# Nanobody variants against a PepSY domain-containing protein

The target, a PepSY domain-containing protein from Stappiaceae: MTHSKTCRSVQTGLLASSILIGTGAVAIAQIQTGDTVGTSVSQIAHKLETSGYDIREIEVKNNRIEVDVLLDGTKLEIKVDPRSGEVIRVEID

The starting nanobody (both chains numbered sequentially): QVQLQESGGGLVQAGGSLRLSCAASGSISSKYITTWYRQAPGKQREWVATMLKSGRIYYASSVEGRFTLSRDNAKNTVYLQMNSLKPEDTAVYYCNLYLSGEEYWGQGTQVTVSS

The two are predicted to dock like this:
């Protein structure tokens, strides 16, 4: 399972910082760059919790919402554009 | 349909305290996500605090340590206790409720902190 079949495109610049853990995919897919998660803290928090993430911290900046999360023991930082609701970046902490 | 009533705003001197309330009406039988926002004149709306369905609470850094969010499930009411108020906290405070993919907003309550 790889990433080319699931993503809009492997836009290389945007995916350079993403980790695509493409294994025998179950319904629980990782949040990836380009996914729509929400335009408000409430929407984003709801989406992350229902997707299996444990939210550790939330930081709201002028042009992005940054959420530190835990997924299966891995600490990640998810950055969201609050205008579009799309994930800008996912980084391992 | 859910209606939100905010109350508890007012004029207070710097260093003082206020407690805002956000009461939800209608037929609500489940927990919900509650968020407070605020908007000062000429500024964008600013996130203040969120309480998740689990009861976990997150605060904006500008208010952490001074504001406390709590919930009384029997009254369907969420409280924002605001201590050590500063003139910078002057704003209209809005309660937002997120339930099953829908958002509901209160009309807002004015908080004015004089120096």
């Amino acid at each position: 399972m790889t990433h080319s079949k699931t993503c809009r495109s492997v836009q290389t610049g945007l995916l350079a910082s993403s980790i695509l853990i493409g294994t025998g995919a179950v319904a629980i897919a990782q949040i990836q760059t380009g996914d729509t998660v929400g335009t408000s803290v409430s929407q984003i928090a709801h989406k992350l919790e229902t997707s299996g993430y444990d939210i550790r911290e939330i930081e709201v900046k002028n042009n992005r919402i940054e959420v530190d999360v835990l997924l299966d023991g891995t600490k990640l930082e998810i950055k969201v554009d609050p205008r579009s609701g799309e994930v800008i970046r996912v980084e391992i902490d | 349909q859910v209606q939100l009533q905010e109350s508890g705003g007012g004029l207070v001197q710097a260093g003082g305290s206020l407690r805002l309330s956000c009461a939800a009406s209608g037929s609500i039988s489940s927990k919900y996500i509650t968020t407070w926002y605020r908007q000062a004149p000429g500024k964008q709306r600013e996130w203040v605090a969120t309480m998740l369905k689990s009861g976990r609470i997150y605060y904006a850094s500008s208010v952490e340590g001074r504001f406390t969010l709590s919930r009384d499930n029997a009254k369907n009411t969420v409280y924002l206790q605001m201590n050590s108020l500063k003139p910078e906290d002057t704003a209209v405070y809005y309660c937002n409720l997120y339930l099953s993919g829908e958002e509901y907003w209160g009309q807002g309550t004015q908080v004015t902190v004089s120096s």

All structures and binding effects described here were computed, and none was measured.

## 1. L52->K + Y58->F

Both replacements lay in the binder's CDR2, where L52 rested against target E49, and Y58 lay across target I55, E57 and I58 and hydrogen-bonded to the I55 backbone. Carrying the pair, the binder was predicted to interact far more weakly than its parent, the starting design. No reliable pose emerged, and neither replacement could be singled out.

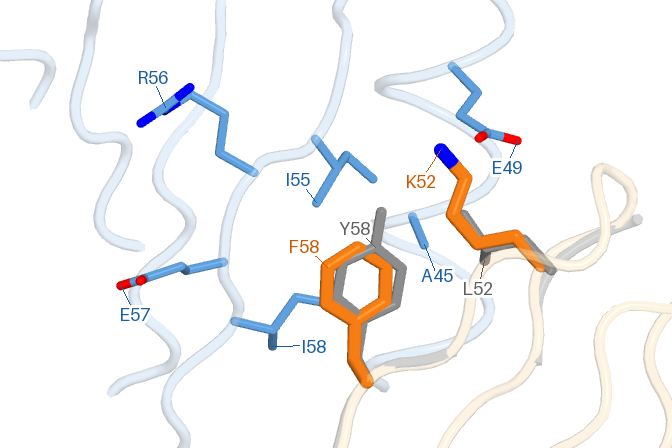
L52->K + Y58->F overlaid on the parent's pose near target E49, I55, E57 and I58, with old side chains gray, new ones orange and target residues blue. The close-ups each come from a single predicted structure, whose polar contacts are dashed; the text counts only contacts that most of the models share.

## 2. L52->Y

Here only the leucine beside target E49 changed. Taken alone, L52->Y was expected to bind far less tightly than the parent, which stayed. The model could not place the variant with confidence, perhaps because a rigid ring was too bulky for this spot.

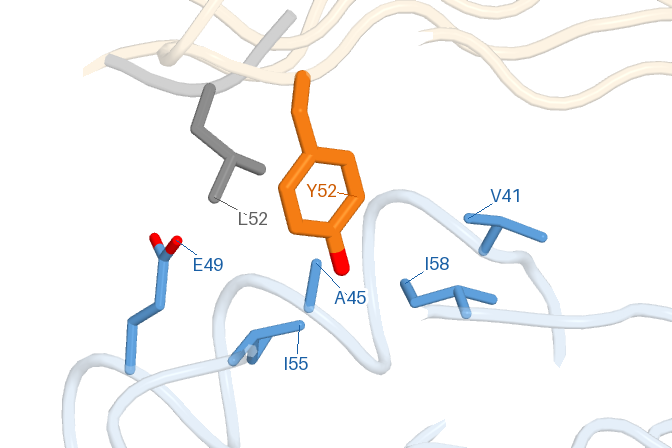
L52->Y near target A45, E49 and I55.

## 3. Y59->F + Y98->G

Binder Y59, in CDR2, had no lasting contact, whereas Y98 in CDR3 lay against S42, Q43 and H46 of the target helix. The variant seemed, by prediction, to bind much less strongly, and had no dependable pose. Stripping the ring from the helix was the likelier cause, though it was not tested separately.

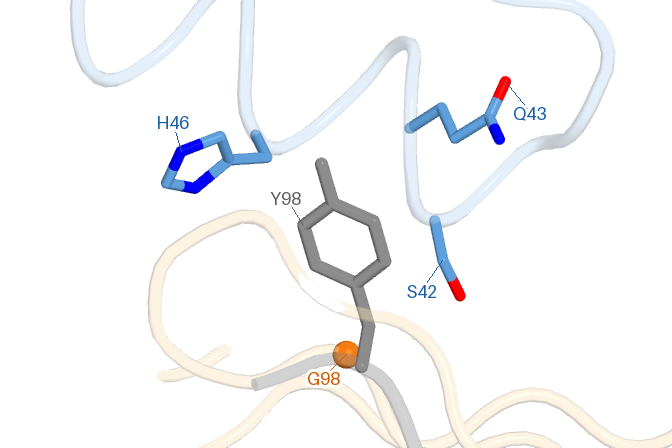
Y98->G beside target S42, Q43 and H46.

## 4. K53->R + Y59->F + E103->S

In the binder, CDR2's K53 grazed target H46, Y59 made no steady contact, and CDR3's E103 hydrogen-bonded to target Q43. In the model, these replacements left the binder far worse at binding, with its position unresolved. Serine may have been too short to reach Q43, but the other changes could have contributed.

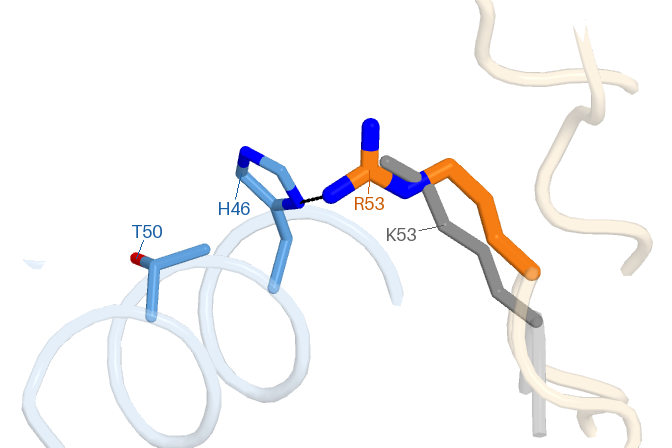
K53->R near target H46 and T50.

## 5. Y58->F + E103->H

Binder Y58 covered the target strand and bonded to the I55 backbone, while E103 bonded to target Q43. Against the parent, the predicted advantage went to the variant, which became the new parent.

F58 gave up the backbone bond but still covered I55, E57 and I58. H103 kept a hydrogen bond to Q43 and also packed against it. Elsewhere, binder T35 lost its bond to target S42, and L52 loosened from E49. Two rings fitting the surface may have outweighed those losses, though the credit could not be divided. Since F58 was accepted here, lysine became the main suspect in the first variant.

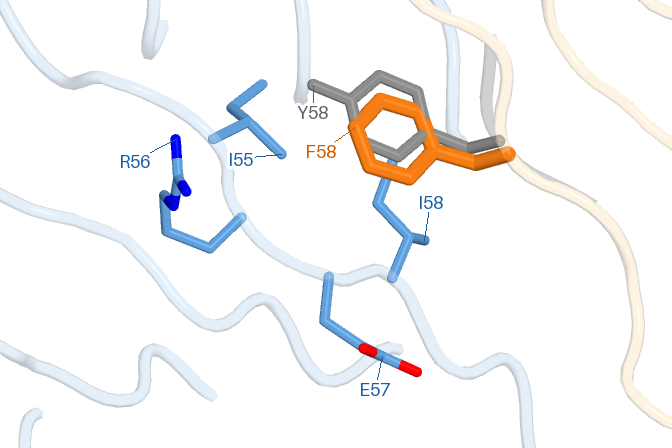
Y58->F against target I55, R56, E57 and I58.

## 6. Y98->F

Binder Y98 sat on target S42, Q43 and H46. Carrying Y98->F, the binder formed a stronger predicted interaction than the parent, and the replacement was kept. Phenylalanine touched the same residues, so the contacts did not explain the gain. They did suggest that the ring could serve without its hydroxyl.

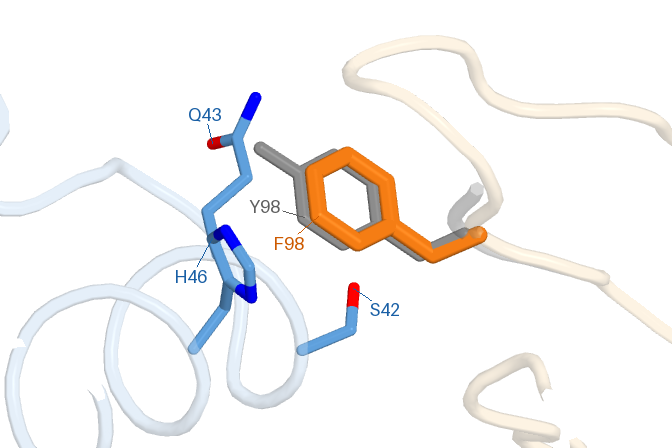
Y98->F against target S42, Q43 and H46.

## 7. T35->S + L52->R

By now binder T35, in CDR1, only brushed target S42, and L52 only skimmed A45, E49 and I55. Taken together, the replacements were expected to bind far less tightly than the parent, and no convincing complex formed. Arginine might have paired with E49, but like lysine it brought no evident benefit. A charge may be awkward beside A45 and I55, although T35->S clouded that reading.

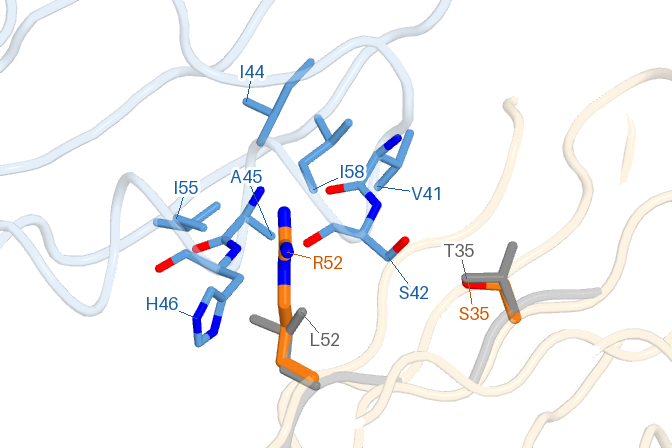
T35->S + L52->R overlaid on the parent's pose near target S42, A45 and I55.

## 8. T50->W + S54->H + H103->S

In the binder's CDR2, T50 packed against target V41 and S54 grazed E49, while H103 in CDR3 bonded to Q43. The modelled variant seemed to bind much less strongly and could not be placed reliably. Tryptophan plausibly crowded V41, and serine again shortened the side chain facing Q43, but neither effect was isolated.

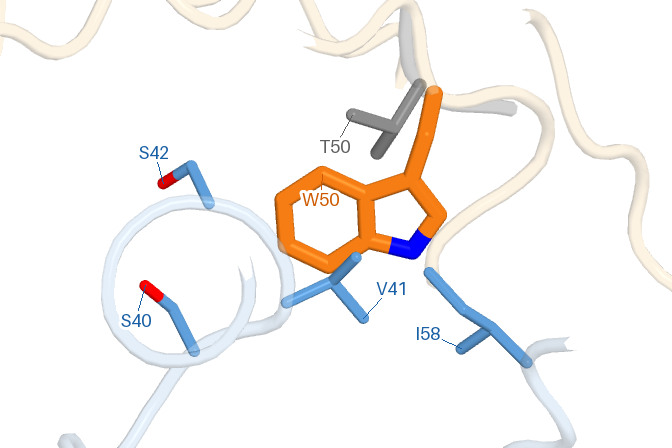
T50->W overlaid on the parent's pose near target V41, S42 and I58.

## 9. F58->Y + H103->R

Binder F58 lay along the target strand from I55 to I58, and H103 bonded to Q43. In the model, this pair left the binder far worse at binding, without a trustworthy pose. Tyrosine had been accommodated in the starting design, so suspicion fell mainly on arginine, whose length and charge may not have suited the Q43 site.

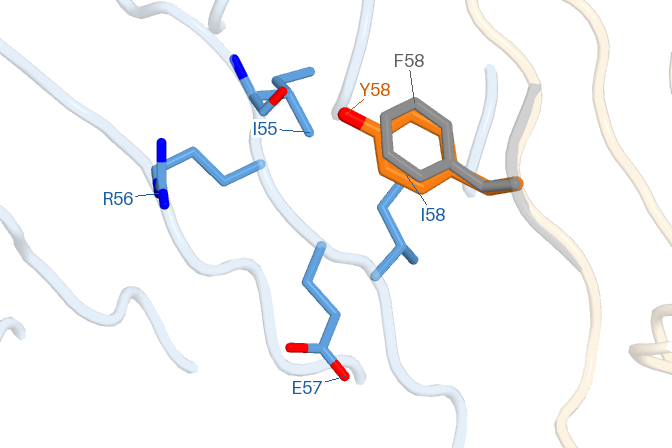
F58->Y overlaid on the parent's pose beside target I55, R56, E57 and I58.

## 10. L52->Y + R56->H

Binder L52 lightly touched target A45, E49 and I55, and binder R56, also in CDR2, hydrogen-bonded to the I55 backbone. The predicted advantage went to the parent by a wide margin, and the variant's pose was uncertain. L52->Y had already done as much alone, so little could be learned about histidine.

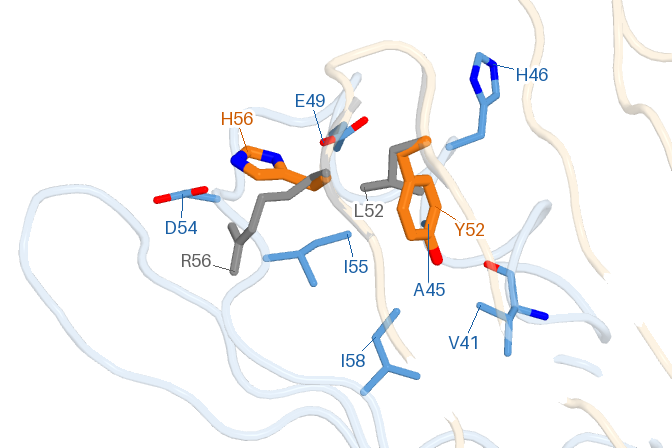
L52->Y + R56->H overlaid on the parent's pose near target A45, E49, D54 and I55.

## 11. S100->E

Binder S100, in CDR3, made no regular contact with the target. Carrying S100->E, the binder roughly matched the parent's predicted interaction, and serine was retained. Glutamate found no partner either, presumably because this position lay clear of the interface.

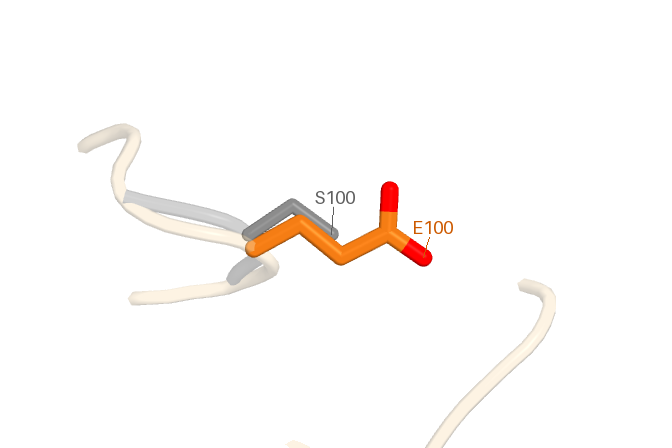
S100->E, with no target residue close enough to be drawn.

## 12. G101->L

The neighbouring binder residue, G101, also lacked a steady contact. Taken alone, G101->L was expected to bind about as tightly as the parent and was not adopted. Leucine did reach target H46, but this extra packing apparently added little.

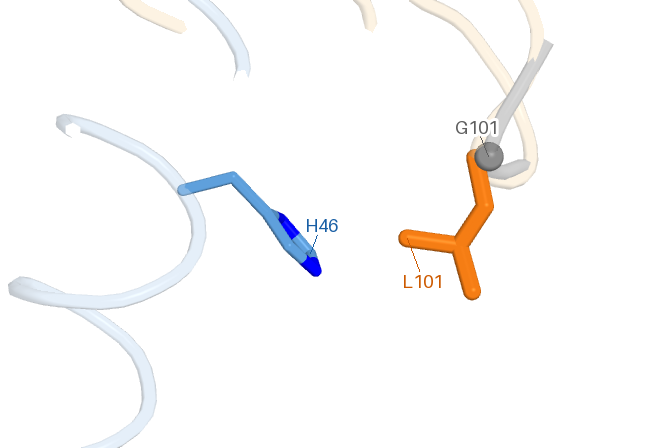
G101->L beside target H46.

## 13. F58->N + Y59->T + F98->N

Binder F58 covered the target strand, Y59 grazed target I58, and F98 covered S42, Q43 and H46. The variant seemed, by prediction, to bind far less strongly, and no firm pose was found. Exchanging both rings for small polar amides probably removed too much packing surface.

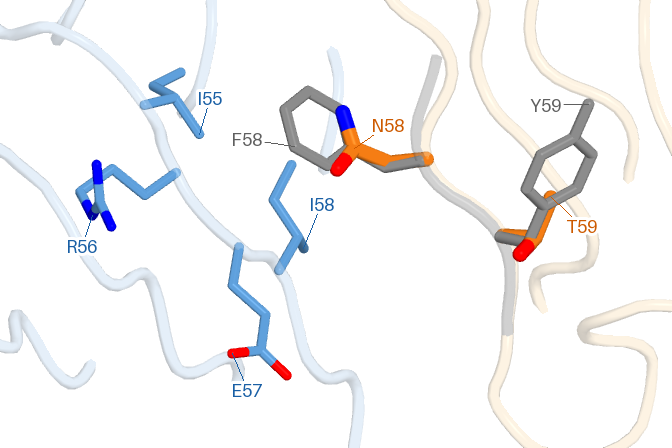
F58->N + Y59->T overlaid on the parent's pose near target I55, R56, E57 and I58.

## 14. R56->K + I57->S + G101->L

Binder R56 bonded to the backbone of target I55, while I57 in CDR2 and G101 had no steady contacts. In the model, these replacements left the binder better at binding, and all were carried forward.

K56 kept the backbone bond and formed a salt bridge with target D54, a pairing that arginine had made in the starting design but since lost. S57 stayed out of contact, and L101 packed against H46. Because leucine alone had been neutral, the restored bridge was an attractive explanation, although an indirect effect of serine remained possible.

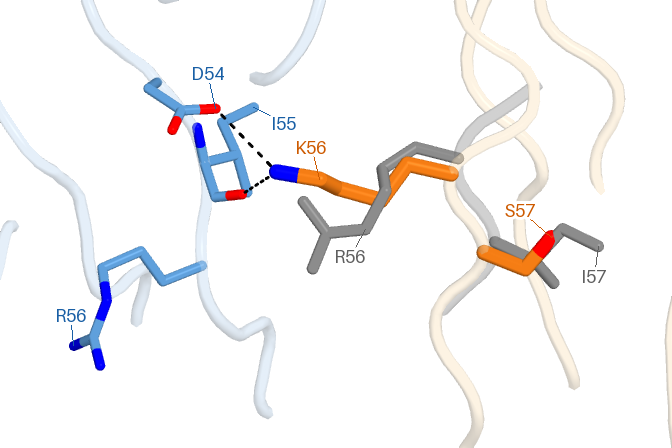
R56->K + I57->S near target D54, I55 and R56.

## 15. F58->L + Y59->T

Binder F58 spanned target I55, R56, E57 and I58, with Y59 just touching I58. The predicted advantage went to the parent, which stayed. L58 held on to the target's isoleucines but lost R56 and E57, while T59 still grazed I58 and binder L52 regained its packing on E49. Leucine probably covered too little of the strand to replace a flat ring.

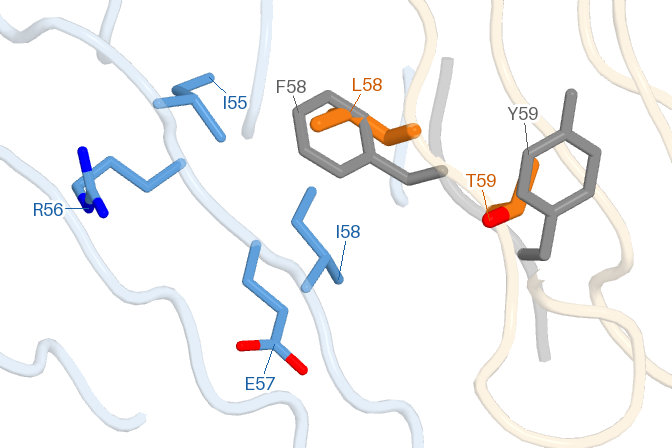
F58->L + Y59->T near target I55, R56, E57 and I58.

## 16. L52->I + F58->V + F98->W

Binder L52 skimmed target A45, E49 and I55, F58 lay on the strand, and F98 lay on the helix. Carrying these replacements, the binder formed a far weaker predicted interaction, with no credible pose. All were hydrophobic swaps, which suggested that size and shape mattered too, though the responsible position was unclear.

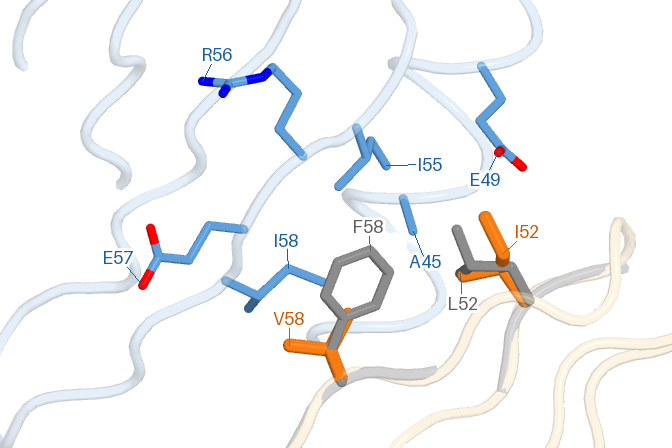
L52->I + F58->V overlaid on the parent's pose near target A45, E49, I55 and I58.

## 17. F58->V + N96->F + L101->G

Binder F58 covered the target strand, while in CDR3 N96 brushed target S42 and L101 rested on H46. Taken together, the replacements were expected to bind far less tightly than the parent.

V58 reached only target I58, and neither F96 nor G101 made steady contact. Binder T50 lost V41 and H103 lost its bond to Q43. In exchange, binder I33 met A45, L52 packed against E49, and the K53 backbone bonded to E49. The binder appeared to have shifted, perhaps partly for want of the ring at 58, and the new contacts did not compensate.

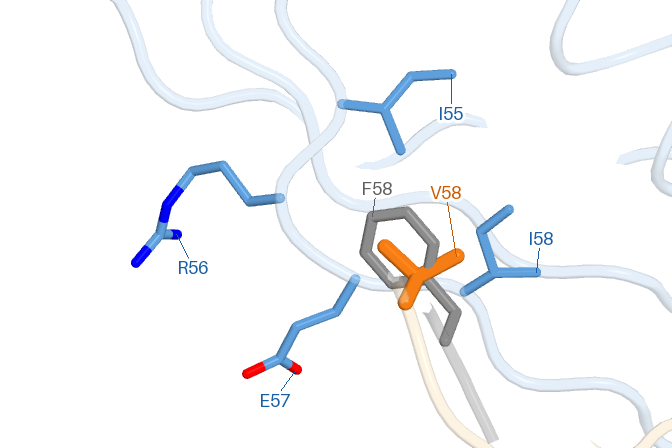
F58->V beside target I55, R56, E57 and I58.

## 18. L52->M + K53->S + F98->Y

Binder L52 lightly touched target A45, E49 and I55, K53 grazed H46, and F98 packed against S42, Q43 and H46. The modelled variant seemed to bind about as strongly as the parent, which was retained.

M52 packed against A45 and E49, plausibly because a flexible, uncharged chain could adapt to the site. Y98 kept the ring's contacts, S53 made no steady contact, and binder L101 slipped off H46. Gains may have offset losses, or tyrosine may simply have cost little in this setting.

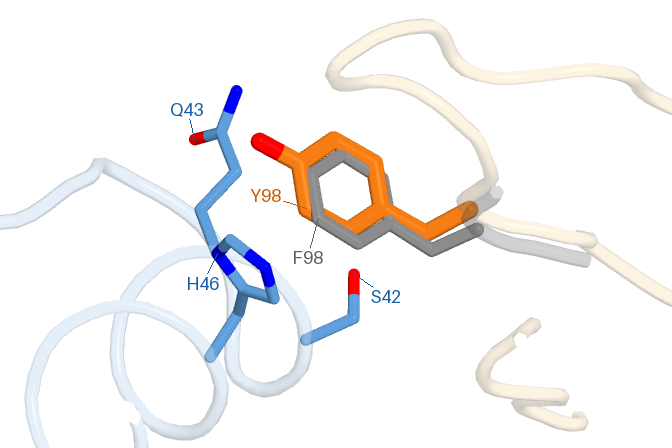
F98->Y against target S42, Q43 and H46.

## The final design and what the target favors

The best design was variant 14, carrying R56->K + I57->S + Y58->F + Y98->F + G101->L + E103->H. It had a confidently modelled interface and was predicted to bind far better than the start.

Its sequence: QVQLQESGGGLVQAGGSLRLSCAASGSISSKYITTWYRQAPGKQREWVATMLKSGKSFYASSVEGRFTLSRDNAKNTVYLQMNSLKPEDTAVYYCNLFLSLEHYWGQGTQVTVSS

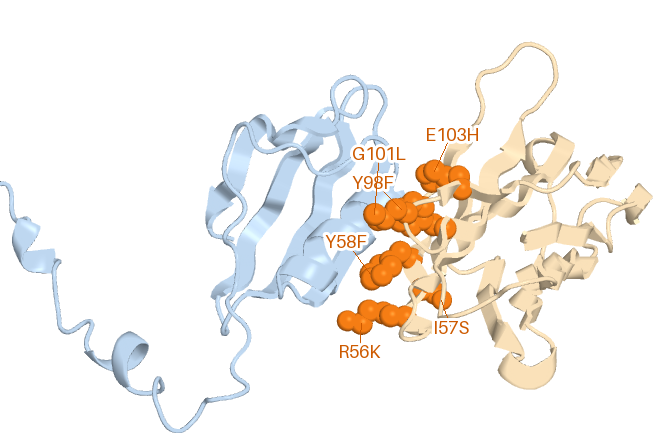
The final complex, with the target pale blue, the binder pale orange and side chains that differ from the start as orange spheres.

The predictions favored an aromatic ring on each of two target surfaces: binder F58 along the strand from I55 to I58, and F98 on helix residues S42, Q43 and H46. Phenylalanine appeared to do best at both, with tyrosine workable. They also favored lysine at binder 56, reaching target D54 and the I55 backbone, and histidine at 103, hydrogen-bonding to Q43, although neither was tested alone.

Around these, binder I33 packed against target S42 and H46, framework W47 against V41, I58 and V60, and T50 against V41. Of those, only T50 was varied. Binder 52 accommodated leucine or methionine, position 100 accepted a charge, and leucine at 101 appeared optional.

The clearest thing to avoid was tyrosine at binder 52. With less certainty, since they came in combinations, the predictions also disfavored positive charge at 52, tryptophan at 50, serine or arginine at 103, and smaller, nonaromatic side chains at 58 or 98.